The binder covered a surface made of two β-strands, their neighboring loops and one side of a helix, on a DUF4279 domain-containing protein from a Planctomycetota bacterium.

The target sequence: MNPKAQITVSLCIAAPNSVDLATISLITGVEPTRIWRQSNAKIAATHPNLDYQEWTLEIERHPAADFDVAIMAILDLVWGSSDKLLRFCRSSNAVVSIHLSPHAGPDVIVFAIDDPITIKRLAFLESKLHFHLDRM

The starting design, a minibinder of 77 residues: MKFLIPLPNGKAIEIYFPEGVEVAPFYDVTEKGNPSYIIYISRDPELLKEPAKIEEERFKKLSPELQKKVEELKKLQ

Computed backbone of the complex, before any changes:
Amino acid sequence: MNPKAQITVSLCIAAPNSVDLATISLITGVEPTRIWRQSNAKIAATHPNLDYQEWTLEIERHPAADFDVAIMAILDLVWGSSDKLLRFCRSSNAVVSIHLSPHAGPDVIVFAIDDPITIKRLAFLESKLHFHLDRM
Amino acid sequence: MKFLIPLPNGKAIEIYFPEGVEVAPFYDVTEKGNPSYIIYISRDPELLKEPAKIEEERFKKLSPELQKKVEELKKLQ
Repeated sequence: MNPKAQITVSLCIAAPNSVDLATISLITGVEPTRIWRQSNAKIAATHPNLDYQEWTLEIERHPAADFDVAIMAILDLVWGSSDKLLRFCRSSNAVVSIHLSPHAGPDVIVFAIDDPITIKRLAFLESKLHFHLDRM
Repeated sequence: MKFLIPLPNGKAIEIYFPEGVEVAPFYDVTEKGNPSYIIYISRDPELLKEPAKIEEERFKKLSPELQKKVEELKKLQ
């Protein structure tokens, strides 16, 4: 990994529109970077997979050399409340995902997961991982 | 495309990659048997040939016991 490489990492919680997303902020003590909700009732009625809302916390251009570091950086922001967060997500049918957007680097990106703590924390939150490639 | 990191309880961490990329996952184990994953990602599949060659050579240098564990991990996909 290039020492100057940067990774934008976000923690996203997608939940049914009946859920009060402010509860996530109360549990974690963290204000989200953004909230998104499908506002078109016609789309929500005909495309159930788009009928949701999303609480997103983001670290833009984290100076991480490795993806493990970026993942742990975003997890650290909410980890003190991880048990309450998991219980909330399970009871609310909300799904946790972490999104990784590496910025301009080599034509081959190397993703390695060597730290068992990273795996354990992702597993605990039942989190998914999503890669997004940087675009110019 | 989806890649699975298997967990001891039969569940998995799902990793999703966007369209238009090629993904070359490689599996390893530590001396203590912990799984290790390295994934090469590129928009150009030709660029993944050298990493695959490097990882094949690493695999050949593993003990027969470790080679067996790596093969078992690959089957969990």

All structures and outcomes here came from computation, and none was measured in an experiment.

The binder's second strand paired through its backbone with target L129 and F131, and its fourth strand with target I109, F111 and I113. Binder L7 and I13 rested against the target helix. Each variant was compared with its parent, the best design up to that point.

The first variant combined S36A, I39F and R43E. On the fourth strand, S36 had grazed target I113 and D114 and I39 had lain against F111, while loop residue R43 had touched target L133. The variant ranked higher and became the parent. A36 settled against target D114, F39 kept the backbone bond and packing with F111, and E43 still touched L133. Binder N34 and Y37 also reached target P116 and I119. Aromatic packing between F39 and target F111 may have helped, but no substitution was tested alone.

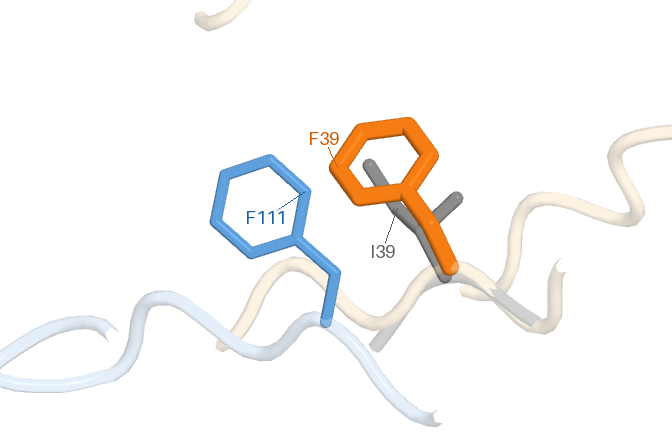
I39F beside target F111, with the old side chain in gray, the new one in orange and the target in blue. Only one of the repeated predictions is pictured each time, with dashes for its possible hydrogen bonds; a bond that most other predictions lack is treated as absent in the text.

I15V, T30D and E43K came together. I15, on the second strand, had contacted target L129; T30, on the third, had brushed D114; and E43 had met L133. Predicted binding was unchanged, and the parent stayed. V15 still reached target L129, D30 had no steady partner, and K43 only grazed D107. A smaller hydrophobic residue seemed sufficient at position 15.

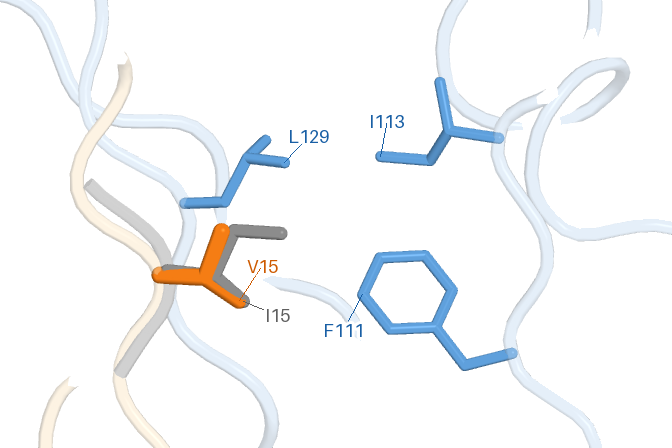
I15V with target F111, I113 and L129.

Another variant joined I41V, E43K and L47K. I41, on the fourth strand, had packed against target F111 and F131, E43 against L133, and helix residue L47 against D107 and V108. It ranked level with the parent and was not kept. V41 retained its backbone bond to target I109 and its contact with F131, but lost F111, which binder I15 now touched. K43 stayed on target L133, and K47 formed a salt bridge with D107 while still touching V108. Small gains and losses may have canceled.

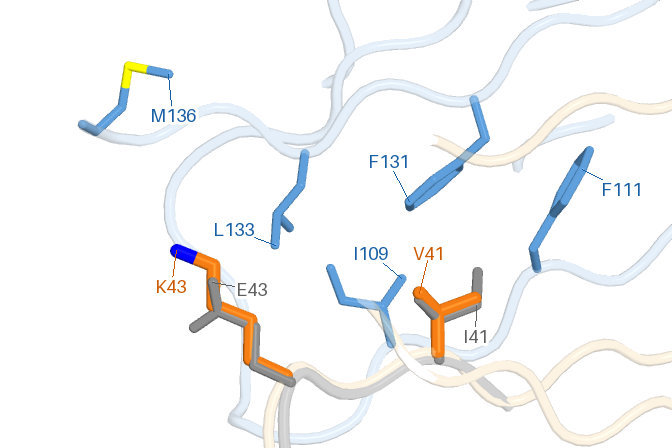
I41V and E43K with target I109, F111, F131, L133 and M136.

D28T changed a third-strand residue that had made no lasting contact with the target. The substitution was computed to be favorable and was carried forward into a new parent. T28 made no lasting contact either, although binder T30 now rested on target D114 and binder I38 on A112. Direct contacts did not explain the gain. Threonine suits β-strands better than aspartate does, so it may have steadied the binder's sheet.

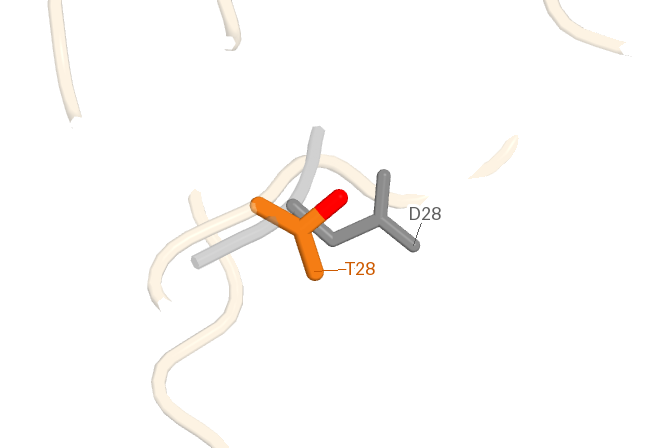
D28T, with no target residue near enough to be drawn.

F17Y added a hydroxyl to a second-strand ring that had packed against target F111 and F131. Predicted affinity fell sharply. Y17 only skimmed target F131, and binder P18 and I38 lost their contacts with F131 and A112. A hydroxyl needs both room and a hydrogen-bond partner, and this nonpolar patch probably offered neither.

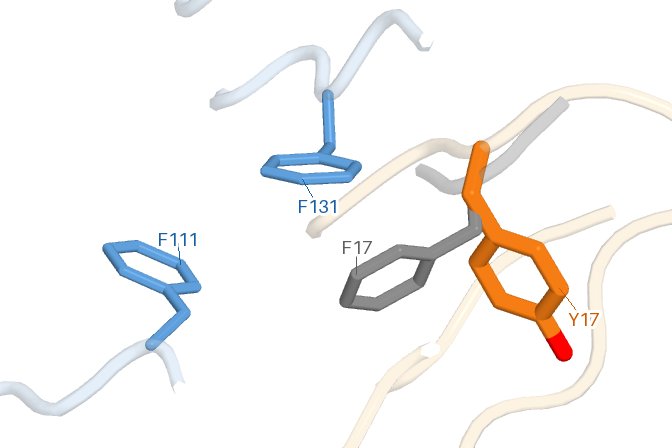
F17Y beside target F111 and F131.

L47Y replaced the helix leucine lying against target D107 and V108. The prediction showed no real change, so leucine remained. Y47 kept both contacts and added a hydrogen bond to target D107. Such a bond can be worth little when it merely replaces one to water, as may have happened here.

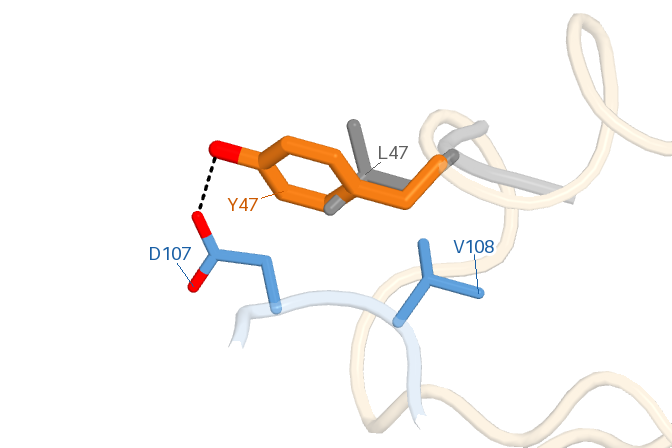
L47Y beside target D107 and V108.

Y16Q altered a second-strand residue whose backbone had bonded to target L129 and F131 and whose side chain had lain on H130. The variant ranked about even with the parent and was set aside. Q16 preserved all of those contacts, while binder E14 traded its salt bridge with target K128 for simple packing. Position 16 apparently did not need a ring.

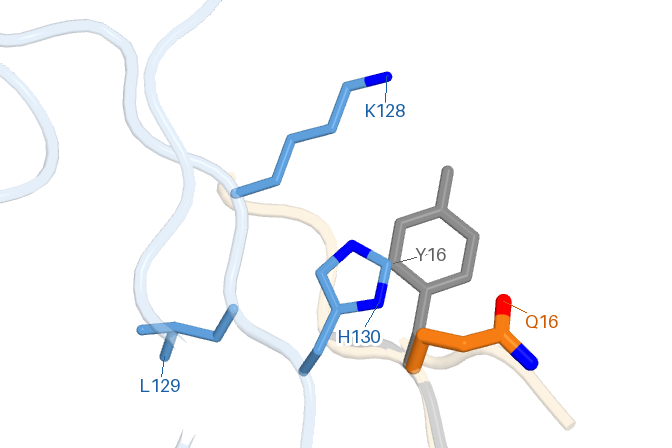
Y16Q with target K128, L129 and H130.

Y16F, Y37F and L47M were tried together. Y16 had rested on target H130, fourth-strand Y37 had paired with I113 and touched I119, and L47 had covered D107 and V108. Predicted affinity held steady, and the parent was retained. The new residues kept these contacts and F16 also touched target K128, though binder I13 lost I119. Neither tyrosine hydroxyl seemed important.

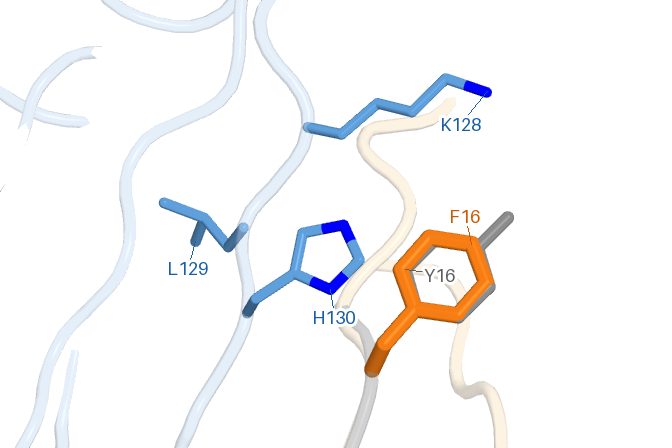
Y16F with target K128, L129 and H130.

P18S changed the loop proline just past the second strand, which had leaned on target F131. It was computed to be neutral and was not adopted. S18 made a backbone bond with target F131 and a hydrogen bond to the backbone of L133. Serine has the backbone NH that proline lacks, but the new bonds may only have offset lost packing and rigidity.

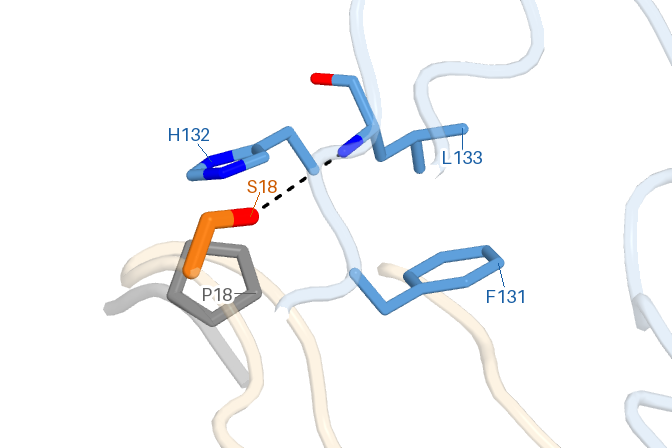
P18S with target F131, H132 and L133.

I5V, A36L and F39Q formed the next variant. I5, on the first strand, had touched target I119, A36 had touched D114, and F39 had packed against F111. It came out far behind in the prediction. V5 lost steady contact, whereas L36 and Q39 kept their partners. Binder F17 came away from target F111, and Y37 lost both I119 and its backbone bond to I113. A polar amide on the aromatic patch, crowding at 36 or the shorter residue at 5 could each have contributed.

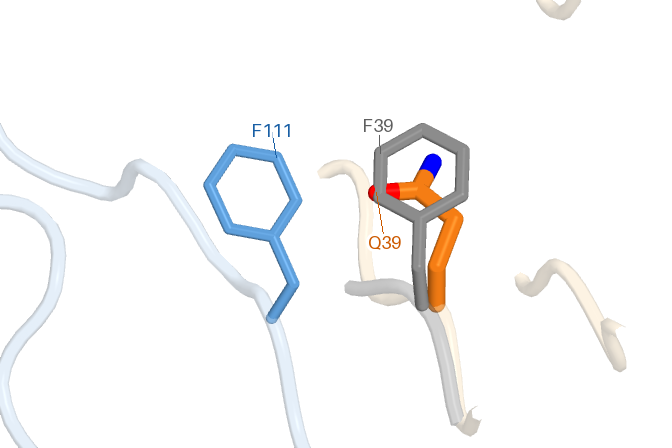
F39Q beside target F111.

Y16W enlarged the ring that had lain on target H130. Predicted binding was essentially unchanged, and tyrosine stayed. W16 kept that contact and the backbone bonds to target L129 and F131. Together with the glutamine and phenylalanine variants, this suggested that position 16 contributed mainly through its backbone.

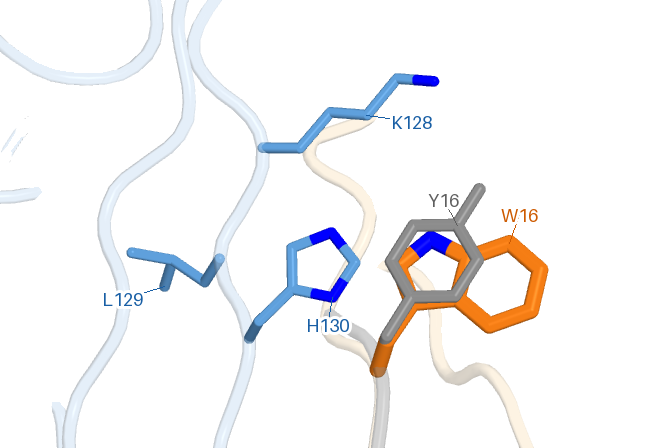
Y16W with target K128, L129 and H130.

I13F, E14V and Y16R all lay on the second strand. I13 had packed against target I119, L122 and L129, E14 had paired with L129 and formed a salt bridge with K128, and Y16 had paired with L129 and F131. The variant ranked far lower. The binder shifted, so that V14 and R16 paired with target F111 and I113, on the other target strand. F13 met target F111 and F131, and R16 formed a salt bridge with D114, while binder L7, E43 and L47 lost contacts. The new bonds apparently could not replace the original arrangement, though the shift could not be assigned to one substitution.

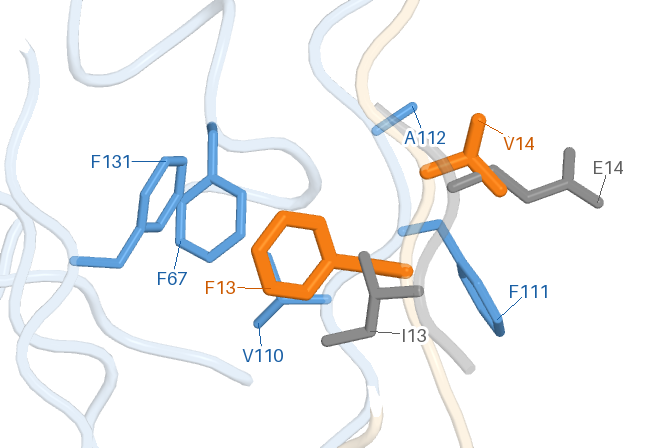
I13F and E14V, with the old binder laid onto the new pose, among target F67, V110, F111, A112 and F131.

P35D, A36N and F39H put polar residues along the fourth strand. P35 had brushed target I113 and D114, A36 had sat on D114, and F39 had packed against F111. Predicted binding was greatly reduced. The binder could not be placed reliably, so there were no new contacts to read. Repulsion between D35 and target D114, or poorer packing against F111, were possible but untested causes.

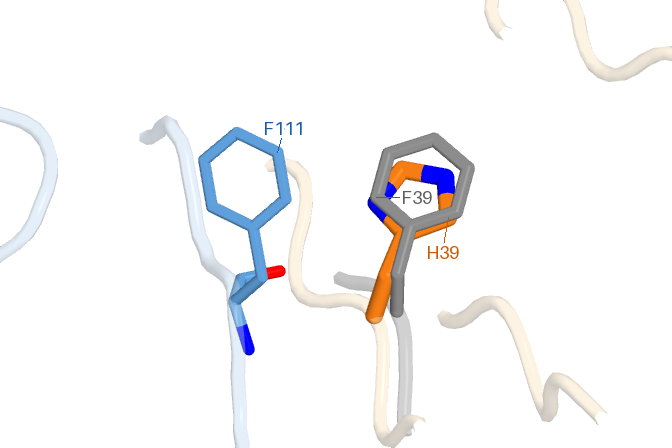
F39H beside target F111, with the variant laid onto the parent's pose.

P18E returned to the proline resting on target F131. The variant came out level in the prediction, leaving the parent in place. E18 lay against target H132 and hydrogen-bonded both to it and to the backbone of L133. As with serine, polar contacts seemed to replace the proline's contribution without exceeding it.

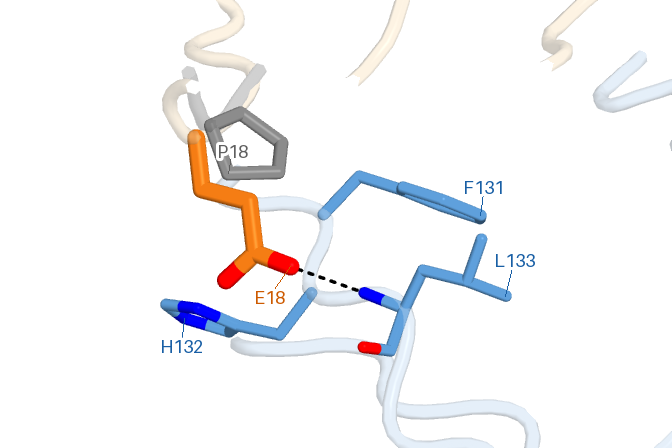
P18E with target F131, H132 and L133.

S42P changed the end of the fourth strand, where serine had hydrogen-bonded to the backbone of target D107 and touched V108. It was computed to be unfavorable. P42 made only glancing contact with either, and binder E43 gave up target L133 while gaining a backbone bond to D107. Proline cannot donate a hydrogen bond and restricts the backbone, which probably accounted for the loss.

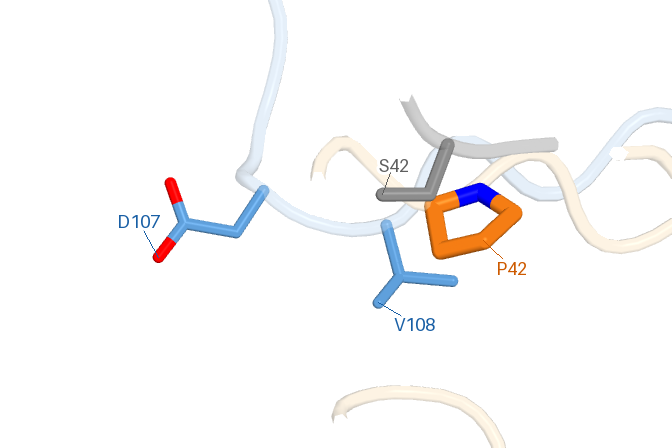
S42P beside target D107 and V108.

E14Q removed the charge from the second-strand residue that had formed a salt bridge with target K128. Predicted affinity stayed about the same, and glutamate was kept. Q14 still lay against target K128 and held its backbone bond to L129, so the salt bridge probably added little.

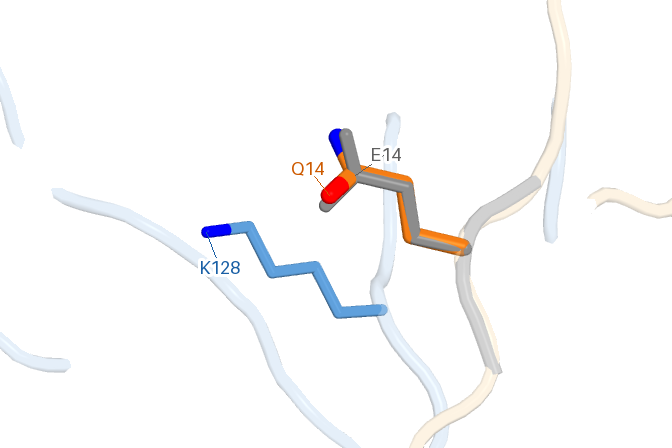
E14Q beside target K128.

A36L, Y40D and E43K were combined. A36 had touched target D114, fourth-strand Y40 had covered V108 and V110, and E43 had met L133. The combination was computed to be strongly unfavorable. The binder moved, L36 only grazed the target, and D40 kept V108 but lost V110. K43 touched target L133 and bonded to its backbone, while binder F17, P18 and T30 lost contacts. Since E43K had appeared in neutral variants, the likelier causes were a charge against the target valines or the extra bulk at 36.

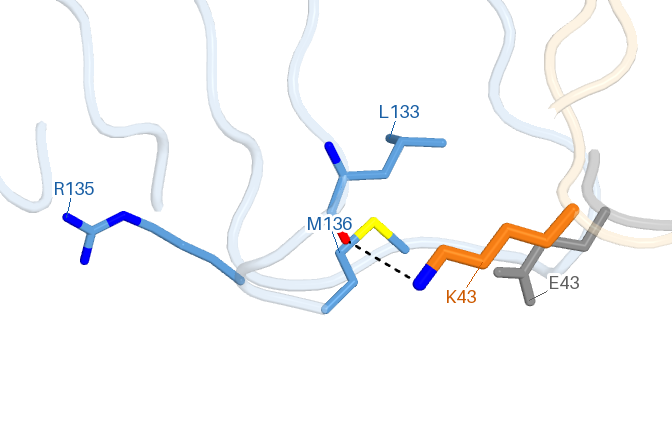
E43K with target L133, R135 and M136.

N34D placed a charge at the start of the fourth strand, where asparagine had touched target P116. The variant ranked alongside the parent and was not taken forward. D34 made the same contact, presumably because the two side chains have nearly the same shape.

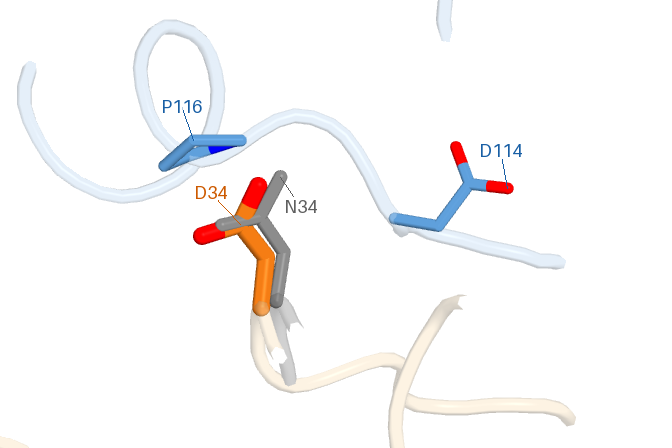
N34D beside target D114 and P116.

The best design overall carried D28T, S36A, I39F and R43E. It ranked far higher than the starting design, and its interface was predicted with confidence.

Its sequence: MKFLIPLPNGKAIEIYFPEGVEVAPFYTVTEKGNPAYIFYISEDPELLKEPAKIEEERFKKLSPELQKKVEELKKLQ

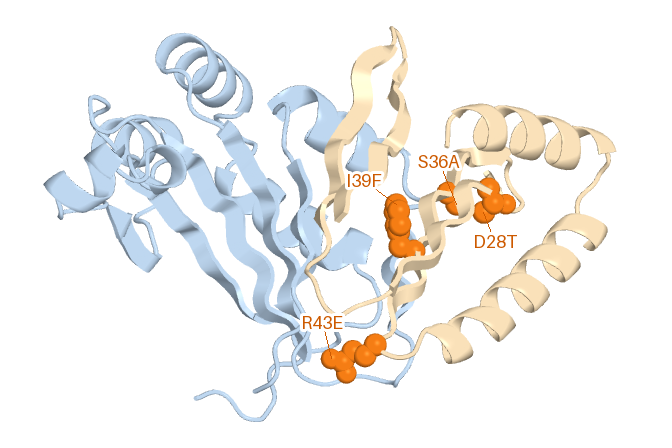
The whole final complex, with the target in pale blue, the binder in pale orange and the side chains that differ from the start as orange spheres.

The predictions favored a binder that paired with both target strands, through binder positions 14 and 16 on one side and 37, 39 and 41 on the other. Between them, target F111 and F131 were best covered by nonpolar side chains: phenylalanine at 17 and 39, and isoleucine or valine at 15 and 41. The best design also held aliphatic I5, L7 and I13 against the target helix, a small alanine at 36, and an aromatic Y40 over the target valines. Serine at 42 supplied a hydrogen bond, and threonine was preferred to aspartate at 28, away from the interface.

Binder positions 14, 16, 18, 34, 43 and 47 tolerated other side chains, but added hydrogen bonds or salt bridges there brought no predicted gain. The clearest things to avoid were a hydroxyl on the ring at 17 and proline at 42. On the weaker evidence of combined substitutions, the predictions also disfavored polar residues at 39, aspartate at 40, larger residues at 13 and 36, and changes that drew the second strand away from its partner on the target.